# Shaping a nanobody against a peptidase A2 domain

The nanobody covers a proline-containing loop, the neighboring strands and the edge of a helix on its target, a peptidase A2 domain-containing protein from Bacillota.

Target sequence: MNLKLKYGLPFTTVVLTHKGKSLSFDNFLIDTGSASTIIAAEIAVELGLGPEPLDVIRKIRGVGGTEYVYEKHISKIQLGTKKLTQFKIQIGDMDYGFEIDGILGMDYLMKSKVVIDLENMILV

Starting nanobody: EVQLVESGGGLVQPGRSLTLSCAASGFTVSRYAMGWYRQAPGKQRELVAAIFKRIYGYADSVKGRFTISRDNAKNSIYLQMNSLRPEDTALYYCAANVTDEPMLYWGQGTQVTVSS

Predicted starting complex, target first:
Amino acid sequence: MNLKLKYGLPFTTVVLTHKGKSLSFDNFLIDTGSASTIIAAEIAVELGLGPEPLDVIRKIRGVGGTEYVYEKHISKIQLGTKKLTQFKIQIGDMDYGFEIDGILGMDYLMKSKVVIDLENMILV
Amino acid sequence: EVQLVESGGGLVQPGRSLTLSCAASGFTVSRYAMGWYRQAPGKQRELVAAIFKRIYGYADSVKGRFTISRDNAKNSIYLQMNSLRPEDTALYYCAANVTDEPMLYWGQGTQVTVSS
């Protein structure tokens, strides 16, 4: 699986599936500095993962201070051949100064057992 | 005390529109997840539309016809229901999660009846 450098940061393609709908997104940031995987609200709503009042709301610290996100379990999140099902994601606005689809955080990276190879710009 | 008071229900003909209102007290609507649910007789209560910050969600059965909105100055949320159908007939509830736990506060409901 290839990494692409954008704005000095490693991006990759992720396939998201929820309740039978699958879409591919090319602008997922690999972020070992984030404990959680976060999906941009716009793409989450497109997949049927819009907010519900009963959703768990979490307070997170991000760029520019405190933000609030809602949590969902996505049917499948897939990075190349590595897939996790019924995976907990956070959904919110992505305020990075550029357009991104989401962040693959340590929760995904550790559970999927991915190896980040920055010399060759690949994920294994 | 957290309170939610719905209004705006009524009897309407198919194809017509209604606006439901939910006035909130005891919390600030802009900070919390809120939504509209509905319950037809003999059926389970179902989510119709929800709002959290700038993020909106809709049930598939109402997409393109219903719009949820928020007025922070009136501490209220609304449901604009266009192109109403008989299957939209239900008791409509406003709900809010005002804690860090998945717990809902409910209004008393407002009846919407769509009949030809």

Numbering runs sequentially along each chain, without an antibody scheme. The target loop spans G50 to D55, and the strands include I57 and E67 to Y70. All structures and binding outcomes here are computational estimates, and none has been measured. Each variant makes one edit to the baseline, the best nanobody so far.

## 1. F52→L

What is the expected effect of F52→L on binding?

It is expected to diminish binding. In the binder's CDR2, F52 rests against target P51, I57, Y68, V69 and Y70. The leucine variant cannot be placed reliably, so its contacts are unknown, but a smaller side chain may cover this hydrophobic patch poorly.

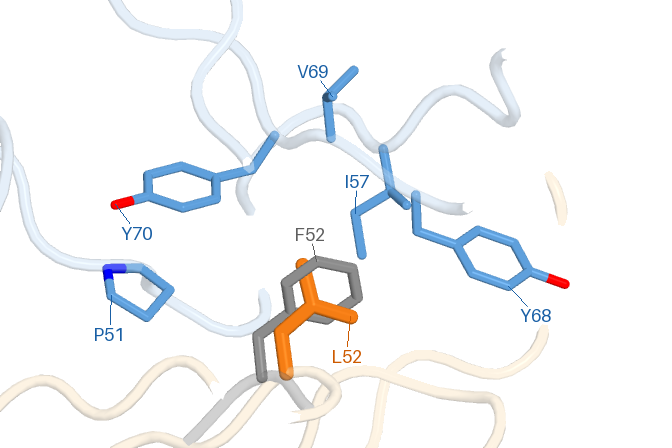
F52→L, with the old side chain gray, the new one orange, and target P51, I57, Y68, V69 and Y70 blue. Throughout, dashed lines are the polar contacts of just the one model drawn; a bond that most other predictions lack is treated as absent in the text.

## 2. Y56→P

Is Y56→P good or bad for binding?

Good, by prediction, and it becomes the baseline. Either residue only grazes target V45 and P51. Elsewhere, binder A50 gains contact with target E52 and binder K53 hydrogen-bonds to the target's Y68 backbone, while binder N97 loses its bond to target P53. Proline may help indirectly by restricting the shape of CDR2.

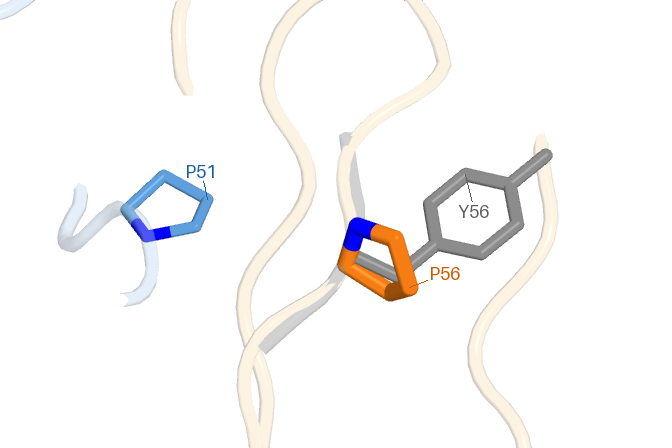
Y56→P beside target P51.

## 3. L104→N

Is L104→N an improvement or a regression?

A large predicted regression. Binder L104, in CDR3, sits against target P53 and L54, whereas the asparagine variant has no dependable modelled placement. A polar amide probably makes a poor partner for these nonpolar side chains.

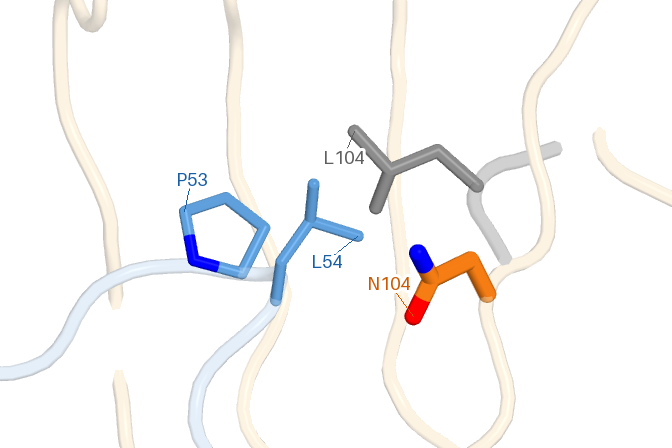
L104→N with target P53 and L54.

## 4. L104→D

Should the L104→D variant bind worse than the baseline?

Yes, it is predicted to bind far worse. How it would sit on the target is uncertain. Replacing leucine against target P53 and L54 would probably mean stripping water from a charged group with little in return.

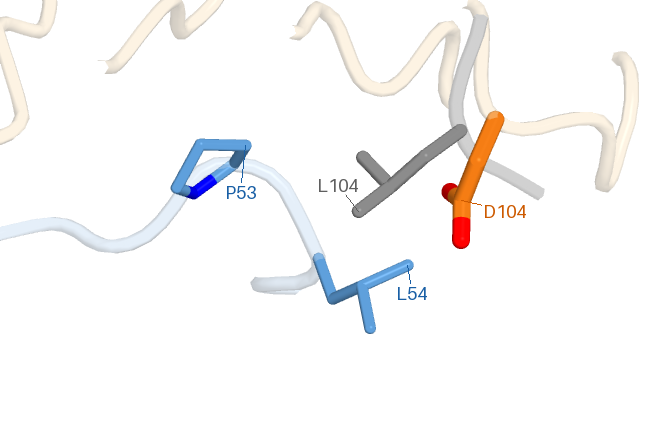
L104→D laid onto the baseline's pose, with target P53 and L54.

## 5. L104→V

Suppose L104→V is introduced. What happens to binding?

It is expected to weaken, so leucine stays. Valine still meets target P53 and L54. Binder A95 gains contact with P53 as binder L47 loses it, and binder N97 gains hydrogen bonds to the target backbone at P53 and D55. These gains apparently cannot make up for a shorter side chain.

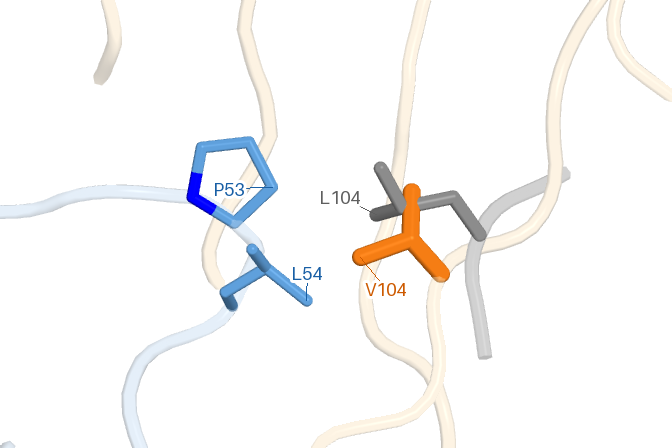
L104→V with target P53 and L54.

## 6. G57→N

What effect should G57→N have?

It is expected to enhance binding and is carried forward. Glycine in CDR2 hardly reaches target G50 and P51, while asparagine lies against both and hydrogen-bonds to the P51 backbone. Binder N97 also gains bonds to the target backbone at P53 and L54, and binder K53 settles against target Y68, though binder A33 loses its packing with P53. Pairing with the loop's backbone plausibly accounts for the gain.

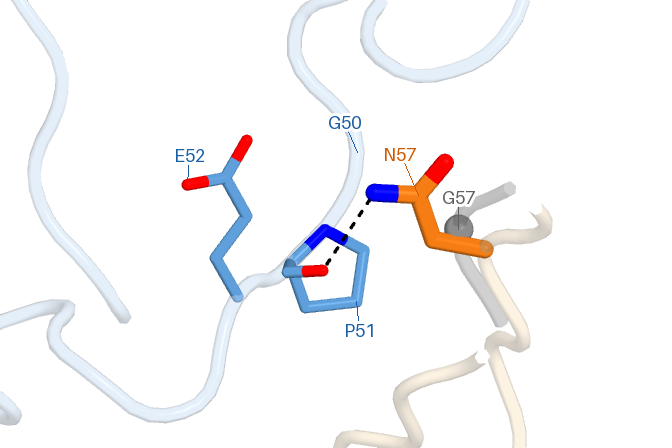
G57→N with target G50, P51 and E52.

## 7. P102→A

Good or bad for binding: P102→A?

Neither, by prediction, and the baseline keeps proline. In CDR3, P102 contacts target L54 and V56, whereas alanine only brushes L54. That packing appears to contribute little.

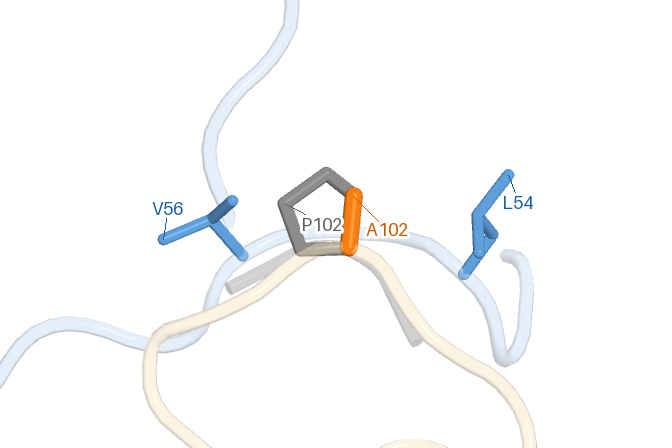
P102→A with target L54 and V56.

## 8. A96→F

Does A96→F improve on the baseline or fall behind it?

It is predicted to perform on par and is not kept. Both residues at this CDR3 position scarcely meet target P53, so the ring adds no real packing. Binder A50 loses target E52, and binder N97 loses its bonds to target P53 and L54. The contacts do not explain why these losses are tolerated.

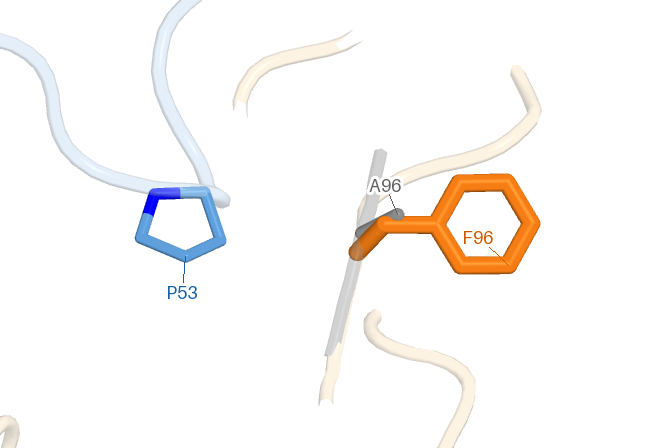
A96→F near target P53.

## 9. K53→R

Should K53→R leave binding worse than the baseline's?

No, predicted binding is about the same, and lysine stays. In CDR2, K53 forms a salt bridge with target E67, lies against target Y68 and bonds to its backbone. Arginine only skims target E67, Y68 and D93, while binder A33 regains target P53. The lysine's interactions may be dispensable, or offset by that contact.

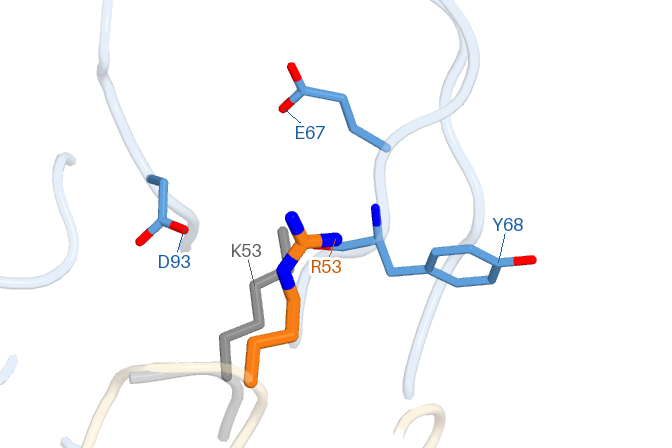
K53→R with target E67, Y68 and D93.

## 10. F52→L

What happens if F52→L is made with binder P56 and N57 in place?

Binding is expected to weaken. Leucine holds target P51 and Y70 but gives up I57, Y68 and V69, suggesting that the ring is needed to span the patch. The binder also loses A50's contact with target E52, K53's bond to target Y68 and N97's bond to target P53.

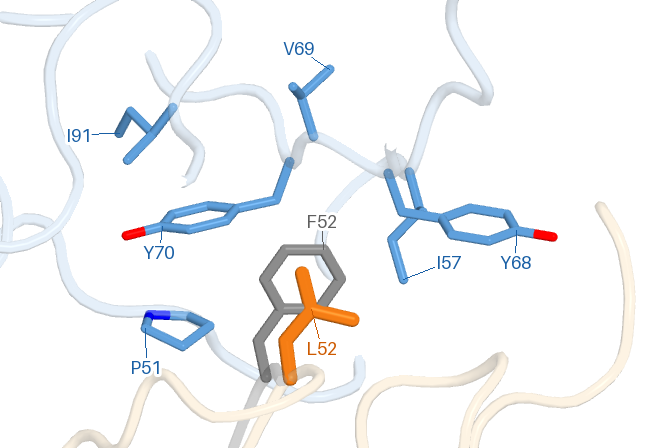
F52→L with target P51, I57, Y68, V69, Y70 and I91.

## 11. M34→V

How is M34→V expected to affect binding?

It is predicted to enhance binding and joins the baseline. Methionine and valine at this CDR1 position both have only marginal contact with target P53, so the contacts do not explain the gain. An effect on the nanobody's internal packing is possible.

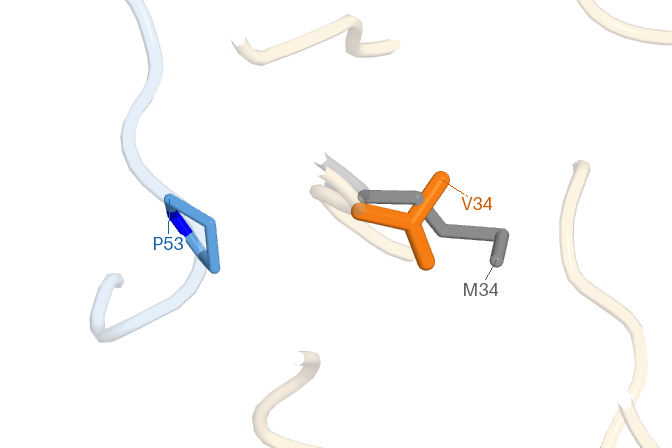
M34→V near target P53.

## 12. F52→L

With binder V34 also present, is F52→L good or bad?

Very bad, by prediction. Leucine reaches target P51, I57 and Y70 but misses Y68 and V69. Binder Y32 and A50 lose target I57 and E52, respectively, and binder K53 loses its bond to Y68. The broad aromatic ring may support neighboring contacts as well as its own.

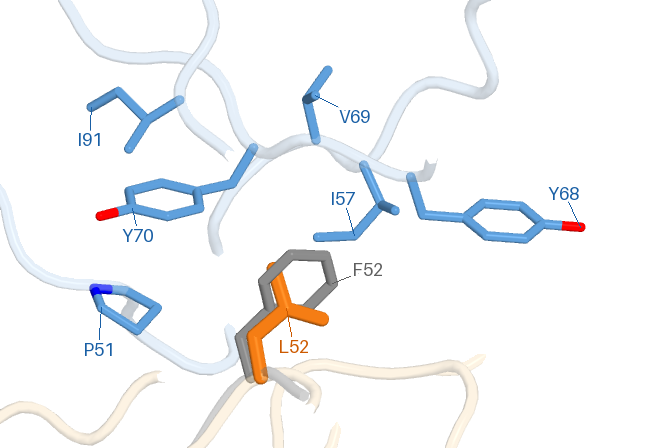
F52→L among target P51, I57, Y68, V69, Y70 and I91.

## 13. N57→W

Is N57→W a step forward or back?

A large step back in predicted binding. Tryptophan still lies against target G50 and P51, but the hydrogen bond to the P51 backbone disappears, as does binder A50's contact with target E52. Since asparagine outranks both glycine and tryptophan, a compact hydrogen-bonding group seems to suit this spot.

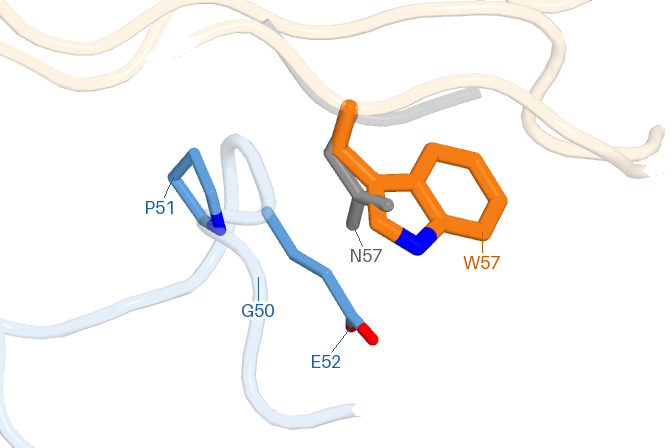
N57→W with target G50, P51 and E52.

## 14. N97→Q

Should the N97→Q variant bind worse than the baseline?

Yes, according to the prediction. In CDR3, N97 makes a backbone-to-backbone hydrogen bond with target P53, bonds to the backbone of target L54 and rests against that residue. Glutamine only grazes target P53, L54 and D55. Binder Y32, A50 and K53 also lose packing, although binder A33 gains some. The extra methylene probably disturbs a close fit.

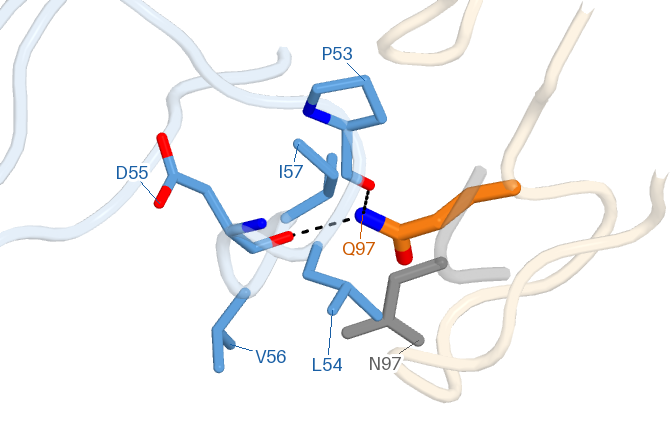
N97→Q with target P53, L54, D55, V56 and I57.

## 15. L104→F

Suppose the binder carries L104→F. How does binding respond?

It is expected to weaken. Phenylalanine contacts target P53 and L54 just as leucine does, so the contacts alone give no reason. Taken with the valine and polar variants, this suggests that shape matters alongside hydrophobicity.

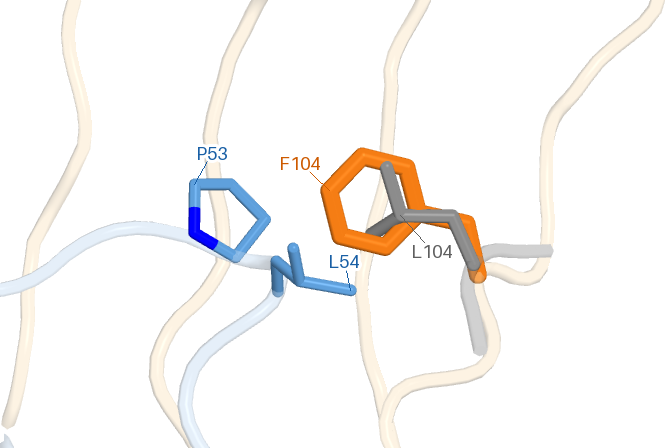
L104→F with target P53 and L54.

## 16. A50→Y

What is the expected effect of A50→Y?

It is expected to diminish binding sharply. In CDR2, alanine's methyl group sits against target E52 and P53. The tyrosine variant yields no trustworthy arrangement of the complex, perhaps because there is no room for its ring.

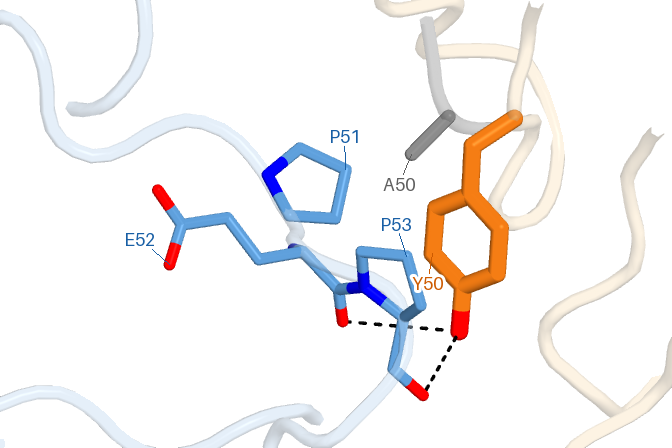
A50→Y with target P51, E52 and P53.

## 17. A33→F

Is A33→F good or bad for binding?

Bad, by a wide predicted margin. Alanine in CDR1 lightly touches target P51, E52, P53 and I57. Phenylalanine presses against them all, and binder N97 gains a bond to the P53 backbone. However, binder Y32 loses I57, and binder L47 and A50 lose E52. The ring may wedge its neighbors away from the target.

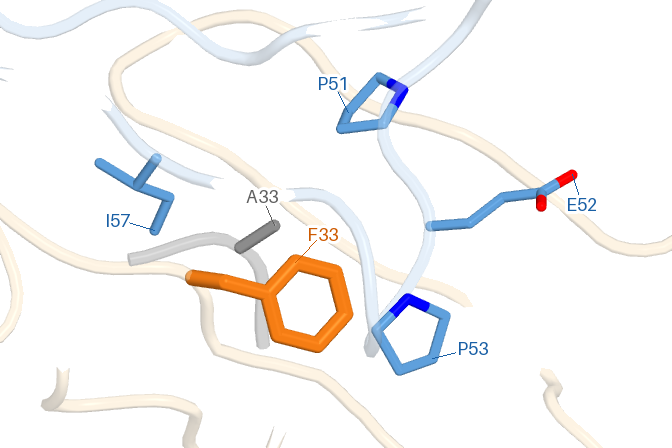
A33→F with target P51, E52, P53 and I57.

## What does this target want from a binder?

The best design carries M34→V + Y56→P + G57→N. It is predicted to bind far better than the start, with a confidently modelled interface.

Its sequence: EVQLVESGGGLVQPGRSLTLSCAASGFTVSRYAVGWYRQAPGKQRELVAAIFKRIPNYADSVKGRFTISRDNAKNSIYLQMNSLRPEDTALYYCAANVTDEPMLYWGQGTQVTVSS

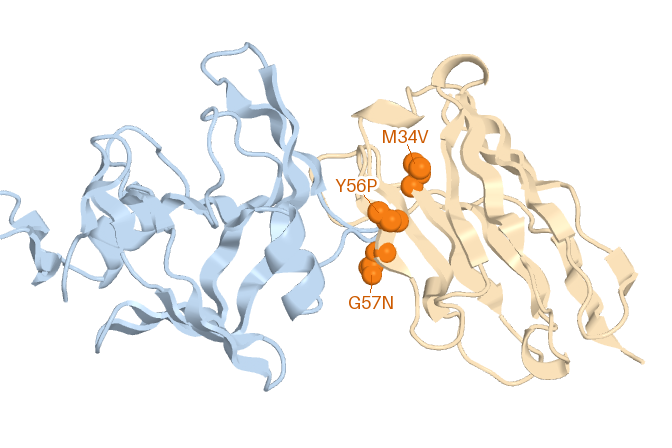
The whole final complex, with the target pale blue, the binder pale orange and side chains that differ from the start as orange spheres.

The predictions favor a binder that fits closely around the target's G50 to L54 stretch and reaches the adjoining strands. For nonpolar packing, they favor phenylalanine at binder position 52, spanning target P51, I57 and Y68 to Y70, and leucine at binder 104, against target P53 and L54. For hydrogen bonds to the loop's backbone, they favor asparagines at binder 57 and 97. Small alanines suit binder 33 and 50, while P56 and V34 appear to help indirectly. Binder positions 53, 96 and 102 tolerate the edits tried.

The predictions argue against aromatic bulk at binder 33, 50 or 57, leucine at 52, a longer amide at 97, and polar, charged or differently shaped side chains at 104.